Scientist: This site sets an awkward chemical problem. Its surface is crowded with arginines, which want negative charge or flat aromatic partners, but between them lie small, greasy patches that want snug nonpolar contact. A binder has to serve both. The target is a MarR family transcriptional regulator from Streptomyces, a family of DNA-binding proteins that control gene expression; the sequence may be one domain of it.

Target sequence: MPHSPDAPLDRLVKAVTSLSYALGRSRVHEELTASVGVTVERPEIALLRVLYASPEPLRVTDLAARLLVRSPHVTRQVARLEAAGLVRRVPDALDHRTHLLSTTAHGRQVVDRIDQGMRDSFRATLDDMTDRQLADAAEVMERLAADAAARHEEPHPAPPPTRGGG

The binder is a nanobody, numbered sequentially along the chain.

Starting nanobody: QVQLQESGGGLVQPGGSLRLSCSASGSIFSNLAMGWYRQALGKQRELVANINTDGREFYIDSVKGRFTISRDNAKNMVYLQMNSLKPEDTAVYFCNAEDVSIPASSAGAAYWGQGTQVTVSS

Backbone model:
């Protein structure tokens, strides 16, 4: 077959699919976390990254929305991370009955070390790529990630019927 | 700008005790989460204990039951009482402060002291 008008897009779809599969294997995760010396599960790292990147402490419901998971799941992850000294509770100045969540310096160290391990791995694999190529790839990945997050919030096809007496 | 000054380090025999102190100036102390980290020769700096603005304490497993962190908000001080010291506790101990009113990703979010040497000789 000669080329398709969608050949670059088809190539991208296959690349993303292959990457997702490869990253889902425990070997990659195990190698990165071994370099840090802590036992932190992949969803917990994602939670830490959201907190680390946030300009302010966040509620559990904010984390759940950003991570596209339900609040009880986040509550359990936070409890494990708090027990490991990676996150802390911060009083809400406007509502002292509510606690916000923030990273500790230890939690930020863990994220920084994981990021350094990833950069070292990328440097070894991608050392012949230009800064422009890397920036363009990053933009593509960011747009795809944002689109995936938005799709998890789309409404269901039809509302359920109301409870009614017949 | 927060400035931190540690004191109380020294040489002690195994099983002995030391009390580290850290004074904080240059900010509202009640906004600071305080902590102690340590760095042994050739090792990366590790958390030892921290104490949040509401007094909630955390300890790594290797020091639980032996070390106690505390704070005195009136004197702008944080302390680390170290009992039953072991040779593996030998390290430079650093006081840490984090202003919880400032974003954690900001370059000015965390402050560190110069460190105080603790040596447990066997």
């Amino acid at each position: 077959m000669p080329h398709s008008p969608d050949a670059p897009l088809d190539r991208l779809v296959k690349a993303v699919t292959s990457l997702s599969y490869a990253l889902g294997r425990s070997r990659v995760h195990e190698e990165l976390t071994a370099s840090v010396g802590v036992t932190v599960e992949r969803p917990e790292i994602a939670l830490l990254r959201v907190l680390y990147a946030s300009p302010e402490p966040l509620r559990v419901t904010d984390l759940a929305a950003r991570l596209l998971v339900r609040s009880p799941h986040v509550t359990r992850q936070v409890a494990r991370l708090e027990a490991a000294g990676l996150v802390r509770r911060v009083p809400d100045a406007l509502d002292h009955r509510t606690h916000l969540l923030s990273t500790t310096a230890h939690g930020r160290q863990v994220v920084d070390r994981i990021d350094q391990g990833m950069r070292d791995s990328f440097r070894a694999t991608l050392d012949d790529m230009t800064d422009r190529q890397l920036a363009d790839a990053a933009e593509v990945m960011e747009r795809l990630a944002a689109d995936a997050a938005a799709r998890h919030e789309e409404p269901h096809p039809a509302p359920p019927p109301t409870r009614g007496g017949g | 700008q927060v400035q931190l000054q540690e004191s109380g380090g020294g040489l002690v025999q195994p099983g002995g005790s030391l009390r580290l102190s850290c004074s904080a100036s240059g900010s509202i102390f009640s906004n600071l989460a305080m902590g102690w980290y340590r760095q042994a020769l050739g090792k990366q700096r590790e958390l030892v204990a921290n104490i949040n603005t509401d007094g909630r304490e955390f300890y790594i497993d290797s020091v639980k039951g032996r070390f106690t962190i505390s704070r005195d908000n009136a004197k702008n001080m944080v302390y680390l009482q170290m009992n039953s010291l072991k040779p593996e506790d030998t390290a430079v101990y650093f006081c840490n402060a984090e202003d919880v009113s400032i974003p954690a990703s900001s370059a000015g979010a965390a402050y560190w002291g110069q460190g105080t040497q603790v040596t447990v000789s066997s």

Nothing here was measured at the bench: the structures and the binding effects alike are computational predictions. What does the starting interface look like?

Colleague: In CDR2, binder R56 forms a salt bridge with target E82 but sits close to the like charge of target R89, while F58 rests on target A84 and G85. In CDR3, binder E98 pairs with target R88 and R108, and V100 covers target V90. In CDR1, A33 lies against target R88. Framework residues Y37, Q44, R45, L47 and W112 add further contacts.

Scientist: The first candidate carries N50K+D54Y+F58Y, all in CDR2. It adds a positive charge, swaps an acid for an aromatic, and puts a hydroxyl on F58. How does it do?

Colleague: It ranks worse, so the parent sequence stays as it is. F58 had the real contact, on target A84 and G85; N50 and D54 only grazed the target. With all three mutations, the model no longer places these residues reliably. The added lysine may be unwelcome near so many arginines, but the three effects can't be separated.

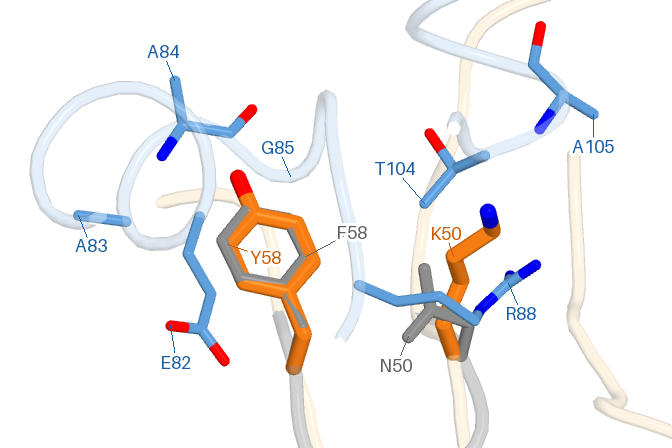
Close-up of N50K and F58Y, laid onto the earlier design's pose, near target E82, A83, A84, G85, R88, T104 and A105; old side chains are gray, new ones orange and the target's residues blue. In every panel, a dashed line is a polar contact in that particular model; the text follows the consensus of the predictions, so the two can differ.

Scientist: Now R56S+V100I. One mutation removes a charge from CDR2, and the other adds a little greasy bulk in CDR3.

Colleague: This pair is predicted to be beneficial and becomes the parent sequence. R56 gives up its salt bridge with target E82, but also its uneasy closeness to target R89; S56 has no lasting contact. I100 stays on target V90, as V100 did. Relief from the arginine clash may outweigh the lost salt bridge, though the pair doesn't show which mutation matters.

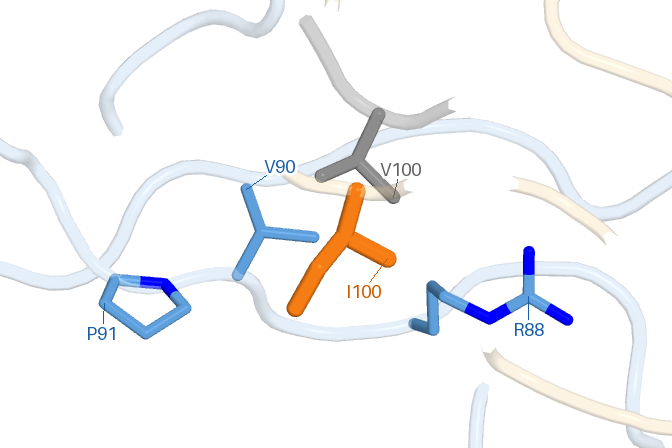
Close-up of V100I near target R88, V90 and P91.

Scientist: With arginines all around, what about an acid at that CDR3 position, I100E?

Colleague: Predicted binding is much weaker, and I100 stays. The isoleucine covers target V90, whereas the glutamate has no dependable position in the model. The likely reason is that a charged side chain is a poor partner for valine, even with arginines nearby.

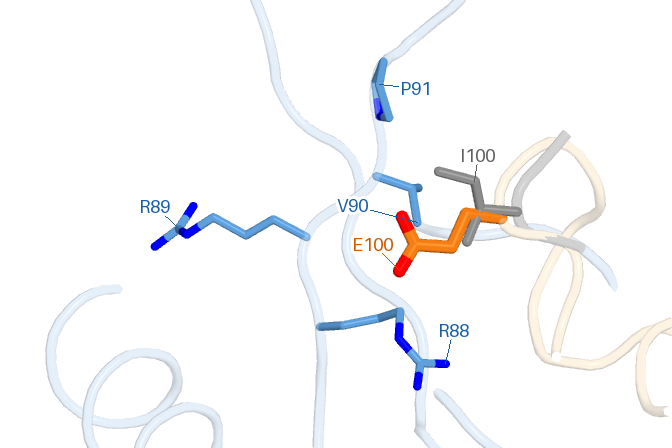
Close-up of I100E, laid onto the earlier design's pose, near target R88, R89, V90 and P91.

Scientist: In CDR1, A33V is a small step up in size. Does it matter?

Colleague: It is predicted to be strongly deleterious, so A33 is kept. The alanine rests on target R88; with valine, that placement is no longer trustworthy. The contacts don't explain why so small a change costs so much.

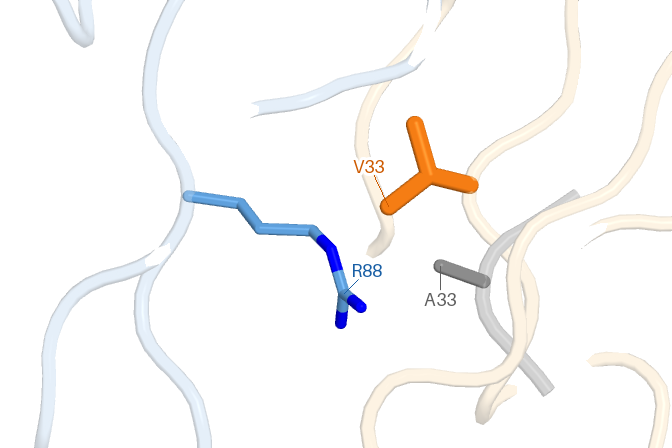
Close-up of A33V near target R88.

Scientist: Back to position 100, this time with a small, uncharged, polar residue: I100S.

Colleague: This one also ranks far worse, and the parent sequence is unchanged. The contact between I100 and target V90 gives way to an uncertain pose. Serine is probably too small and too polar to replace that greasy cover, so charge is not the only thing that fails here.

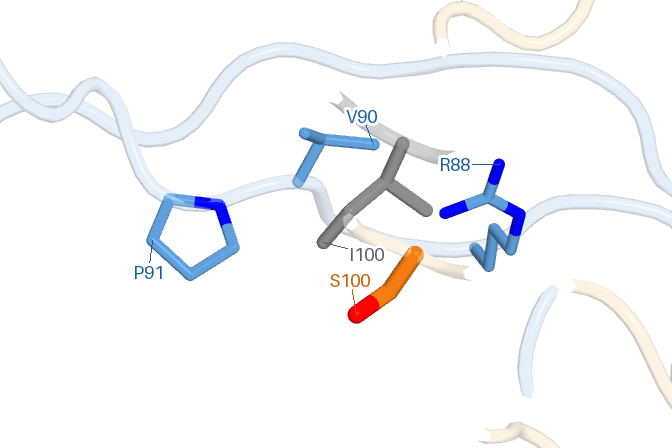
Close-up of I100S near target R88, V90 and P91.

Scientist: The next candidate combines N50G+F58S in CDR2 with I100P in CDR3.

Colleague: The combination is predicted to weaken binding severely, and it is dropped. F58 lay on target A83, A84 and G85, and I100 on target V90; N50 made only slight contact with G85. None of the replacements is placed with confidence. Losing greasy surface at both 58 and 100 is a plausible cause, but the blame can't be divided.

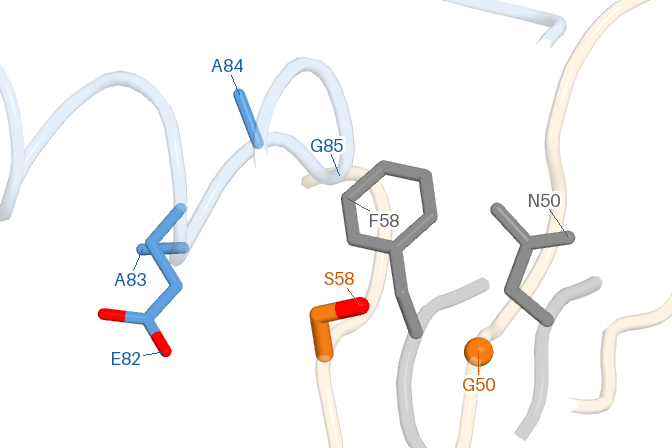
Close-up of N50G and F58S near target E82, A83, A84 and G85.

Scientist: A110G trims a single methyl group near the end of CDR3. Any effect?

Colleague: It is predicted to be neutral, and the parent sequence keeps A110. The alanine makes only a glancing contact with target R108, and the glycine makes none that lasts. There was probably little there to lose.

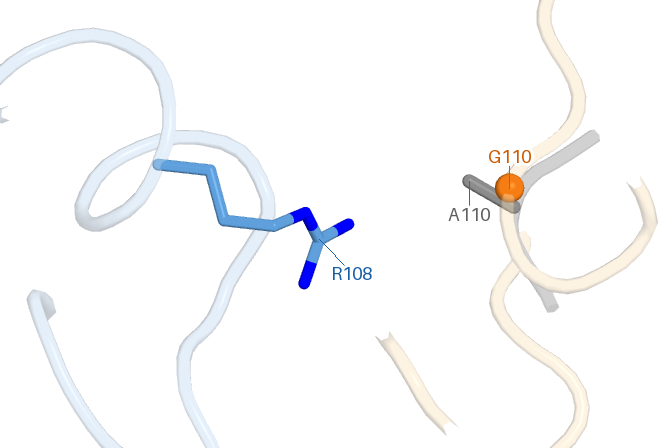
Close-up of A110G near target R108.

Scientist: F58V keeps position 58 greasy but gives up the ring and much of the size.

Colleague: That is predicted to be helpful, and V58 joins the parent sequence. F58 covered target A83, A84 and G85; V58 touches the same stretch, plus E82, only lightly. So the gain doesn't come from more contact. Perhaps a compact nonpolar side chain simply suits such small neighbors better.

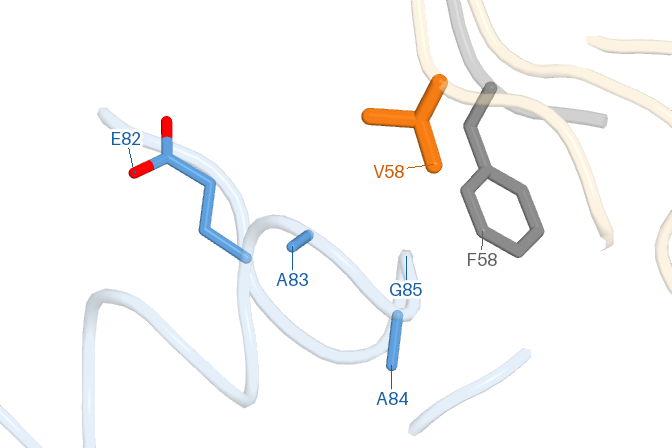
Close-up of F58V near target E82, A83, A84 and G85.

Scientist: Here is a bolder candidate: A33F in CDR1, with I102P+A104Y in CDR3. Two small residues become aromatic, and a proline comes in.

Colleague: Together they are predicted to strengthen binding, and all three are carried forward. F33 reaches target T104 as well as R88. P102 gains a contact with target A93. Y104, where alanine did little, now covers target P57, V90 and L100, and its side chain hydrogen-bonds to the backbone of P91 and A93. Elsewhere, binder D54 gains a salt bridge with target R89. The larger aromatic surface is a likely contributor, but no single mutation can claim the credit.

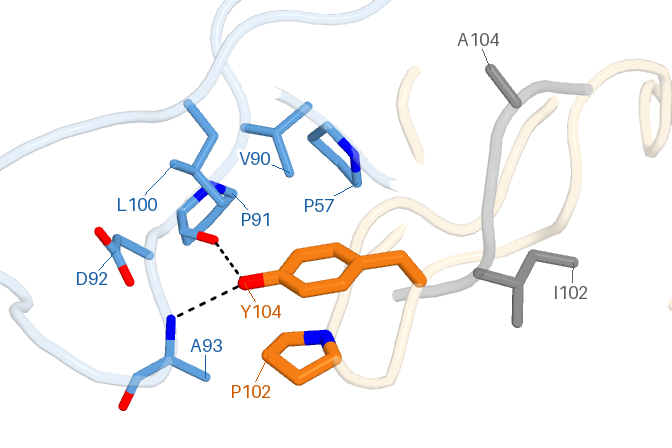
Close-up of I102P and A104Y, with the old binder laid onto the new pose, near target P57, V90, P91, D92, A93 and L100.

Scientist: Next is E98Q+A107Y+A110G, all in CDR3. The glutamate keeps its approximate shape but loses its charge.

Colleague: It ranks far worse, and the parent sequence holds. E98 forms salt bridges with target R88 and R108, which a neutral glutamine can't do. That loss is the likeliest cause, since A107 had no steady contact and A110G alone was harmless in an earlier parent. Still, A107Y was never tested separately, and the model gives no firm pose for any of the three.

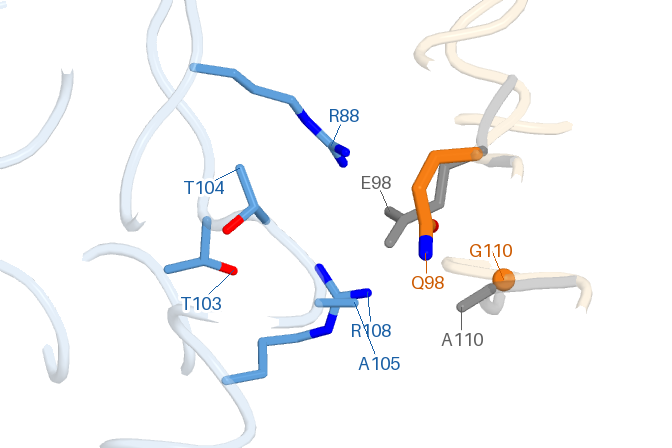
Close-up of E98Q and A110G, laid onto the earlier design's pose, near target R88, T103, T104, A105 and R108.

Scientist: What about N50T+V58D in CDR2 with A107V in CDR3?

Colleague: Predicted binding drops sharply, so V58 and its companions stay. V58 lightly touches target E82, A83, A84 and G85. An aspartate there would bring negative charge toward E82, a plausible source of trouble. The new residues have no reliable placement, and the mutations came as a set.

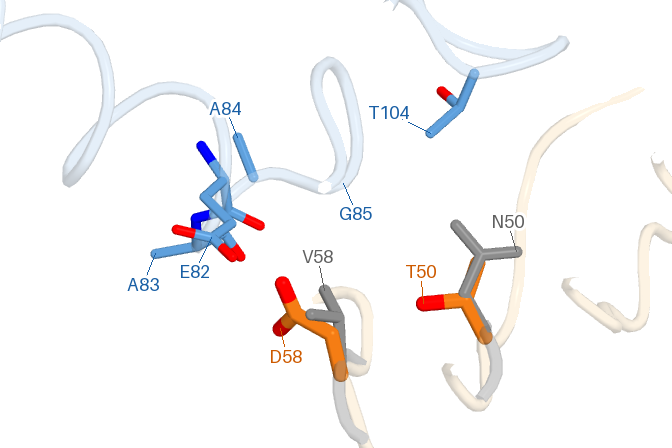
Close-up of N50T and V58D, laid onto the earlier design's pose, near target E82, A83, A84, G85 and T104.

Scientist: The following candidate has F33W+N52S+P102T, spread over all three CDRs.

Colleague: It is predicted to be highly deleterious and is set aside. In the parent sequence, F33 lies on target R88 and T104, the N52 side chain hydrogen-bonds to the backbone of R89, and P102 touches A93. All three contacts become uncertain. Serine's shorter side chain may not reach as asparagine does, but this candidate can't say which change hurts.

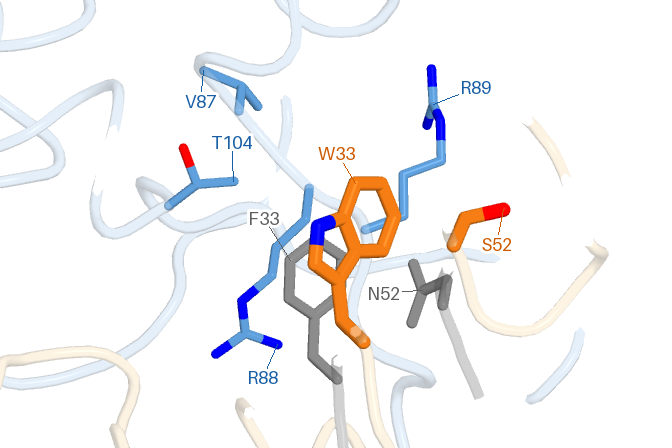
Close-up of F33W and N52S near target V87, R88, R89 and T104.

Scientist: Then take F33W by itself, one aromatic for a larger one.

Colleague: Even alone, it ranks much worse, and F33 remains. W33 still rests on target R88 and T104, so the local contact survives. What disappears is the salt bridge between binder D54 and target R89. Tryptophan's extra bulk may disturb the neighboring loop.

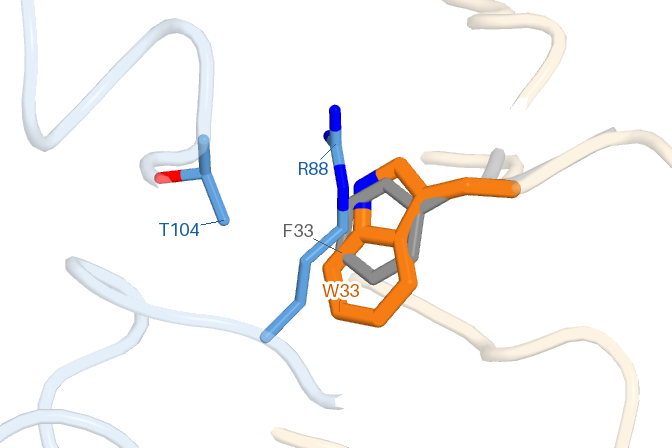
Close-up of F33W near target R88 and T104.

Scientist: That points to D54. What does D54G do, with the side chain gone?

Colleague: It is predicted to be very harmful, and D54 is retained. The salt bridge with target R89 goes, and so do other contacts: L47 with G85, N52 with the R89 backbone, and P102 with A93. Removing the one charge that answers R89 probably loosens the surrounding interface.

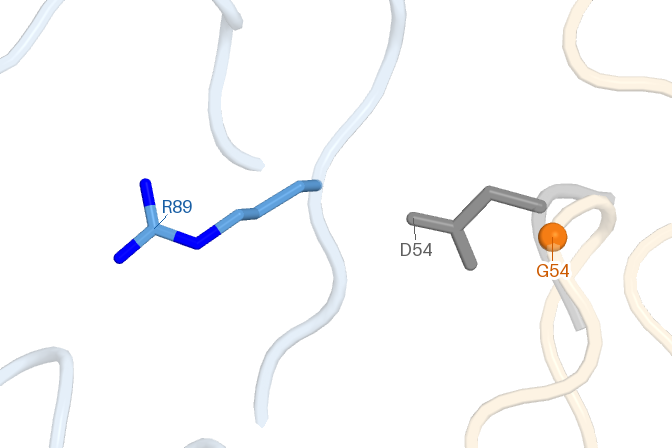
Close-up of D54G near target R89.

Scientist: Now F33Q in CDR1 with N96M+G108E in CDR3.

Colleague: This trio is expected to bind far more weakly, so nothing changes. F33 has the substantial contact, on target R88 and T104; N96 and G108 only brush A105 and R108. None of the new residues is confidently positioned. Glutamine lacks the aromatic ring, which may be the main loss, though the other two mutations could contribute.

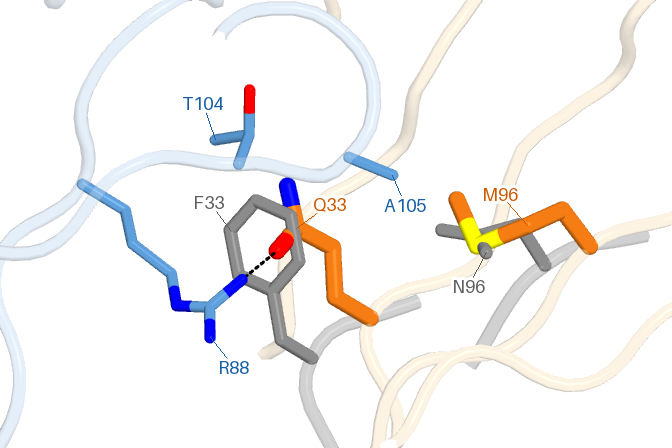
Close-up of F33Q and N96M near target R88, T104 and A105.

Scientist: And N50K+N52D+S56D, which puts one base and two acids into CDR2?

Colleague: It ranks far worse too, and the parent sequence stands. N52 and S56 both hydrogen-bond to target R89, N52 through its backbone, while N50 makes slight contact with G85 and T104. Two acids near an arginine look attractive on paper, yet the predicted poses fall apart. The contacts don't show which mutation is responsible.

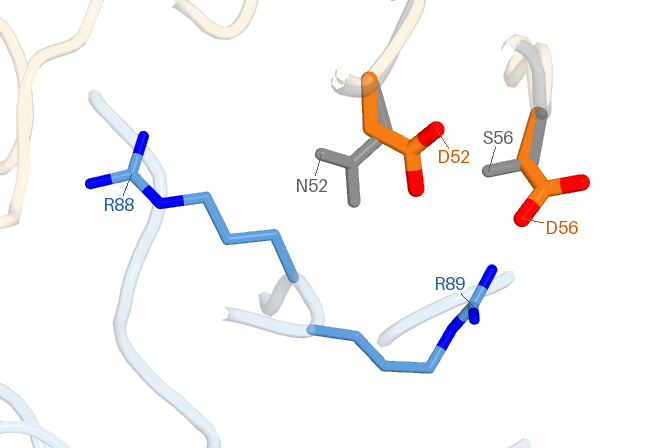
Close-up of N52D and S56D, laid onto the earlier design's pose, near target R88 and R89.

Scientist: Which design stands at the end?

Colleague: The one carrying A33F+R56S+F58V+V100I+I102P+A104Y. It ranks far better than the starting nanobody, and its interface is modelled with confidence, though whether it really binds is unknown.

Final nanobody: QVQLQESGGGLVQPGGSLRLSCSASGSIFSNLFMGWYRQALGKQRELVANINTDGSEVYIDSVKGRFTISRDNAKNMVYLQMNSLKPEDTAVYFCNAEDISPPYSSAGAAYWGQGTQVTVSS

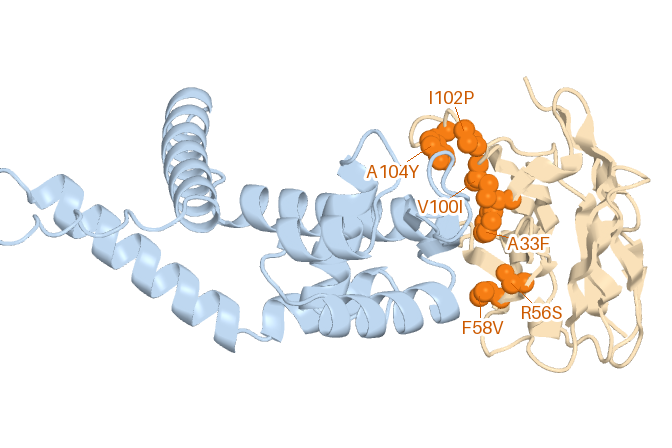
The whole final complex, with the target in pale blue, the binder in pale orange, and the side chains that differ from the start as orange spheres.

Scientist: So what does this target want from a binder?

Colleague: The predictions favor acids only where they meet arginines directly: D54 against target R89, backed by a single-mutation test, and E98 against R88 and R108, where the evidence comes from a combination. Position 100 needs a greasy side chain over target V90; isoleucine serves, while glutamate and serine each fail alone. Position 58 favors a compact nonpolar residue such as valine beside target A83, A84 and G85.

At position 33, phenylalanine suits target R88 and T104 in the final setting, but valine failed in an earlier parent and tryptophan fails in this one, so size there is delicate. P102 and Y104 appear to extend the contact over target A93, V90 and L100, although they arrived together with F33. N52 is best kept for its hydrogen bond to the R89 backbone, and S56 looks preferable to arginine or aspartate; both of those rest on combined mutations.

What to avoid is polarity or charge over the greasy patches, loss of the acids that answer arginines, and the assumption that more bulk or more negative charge always helps.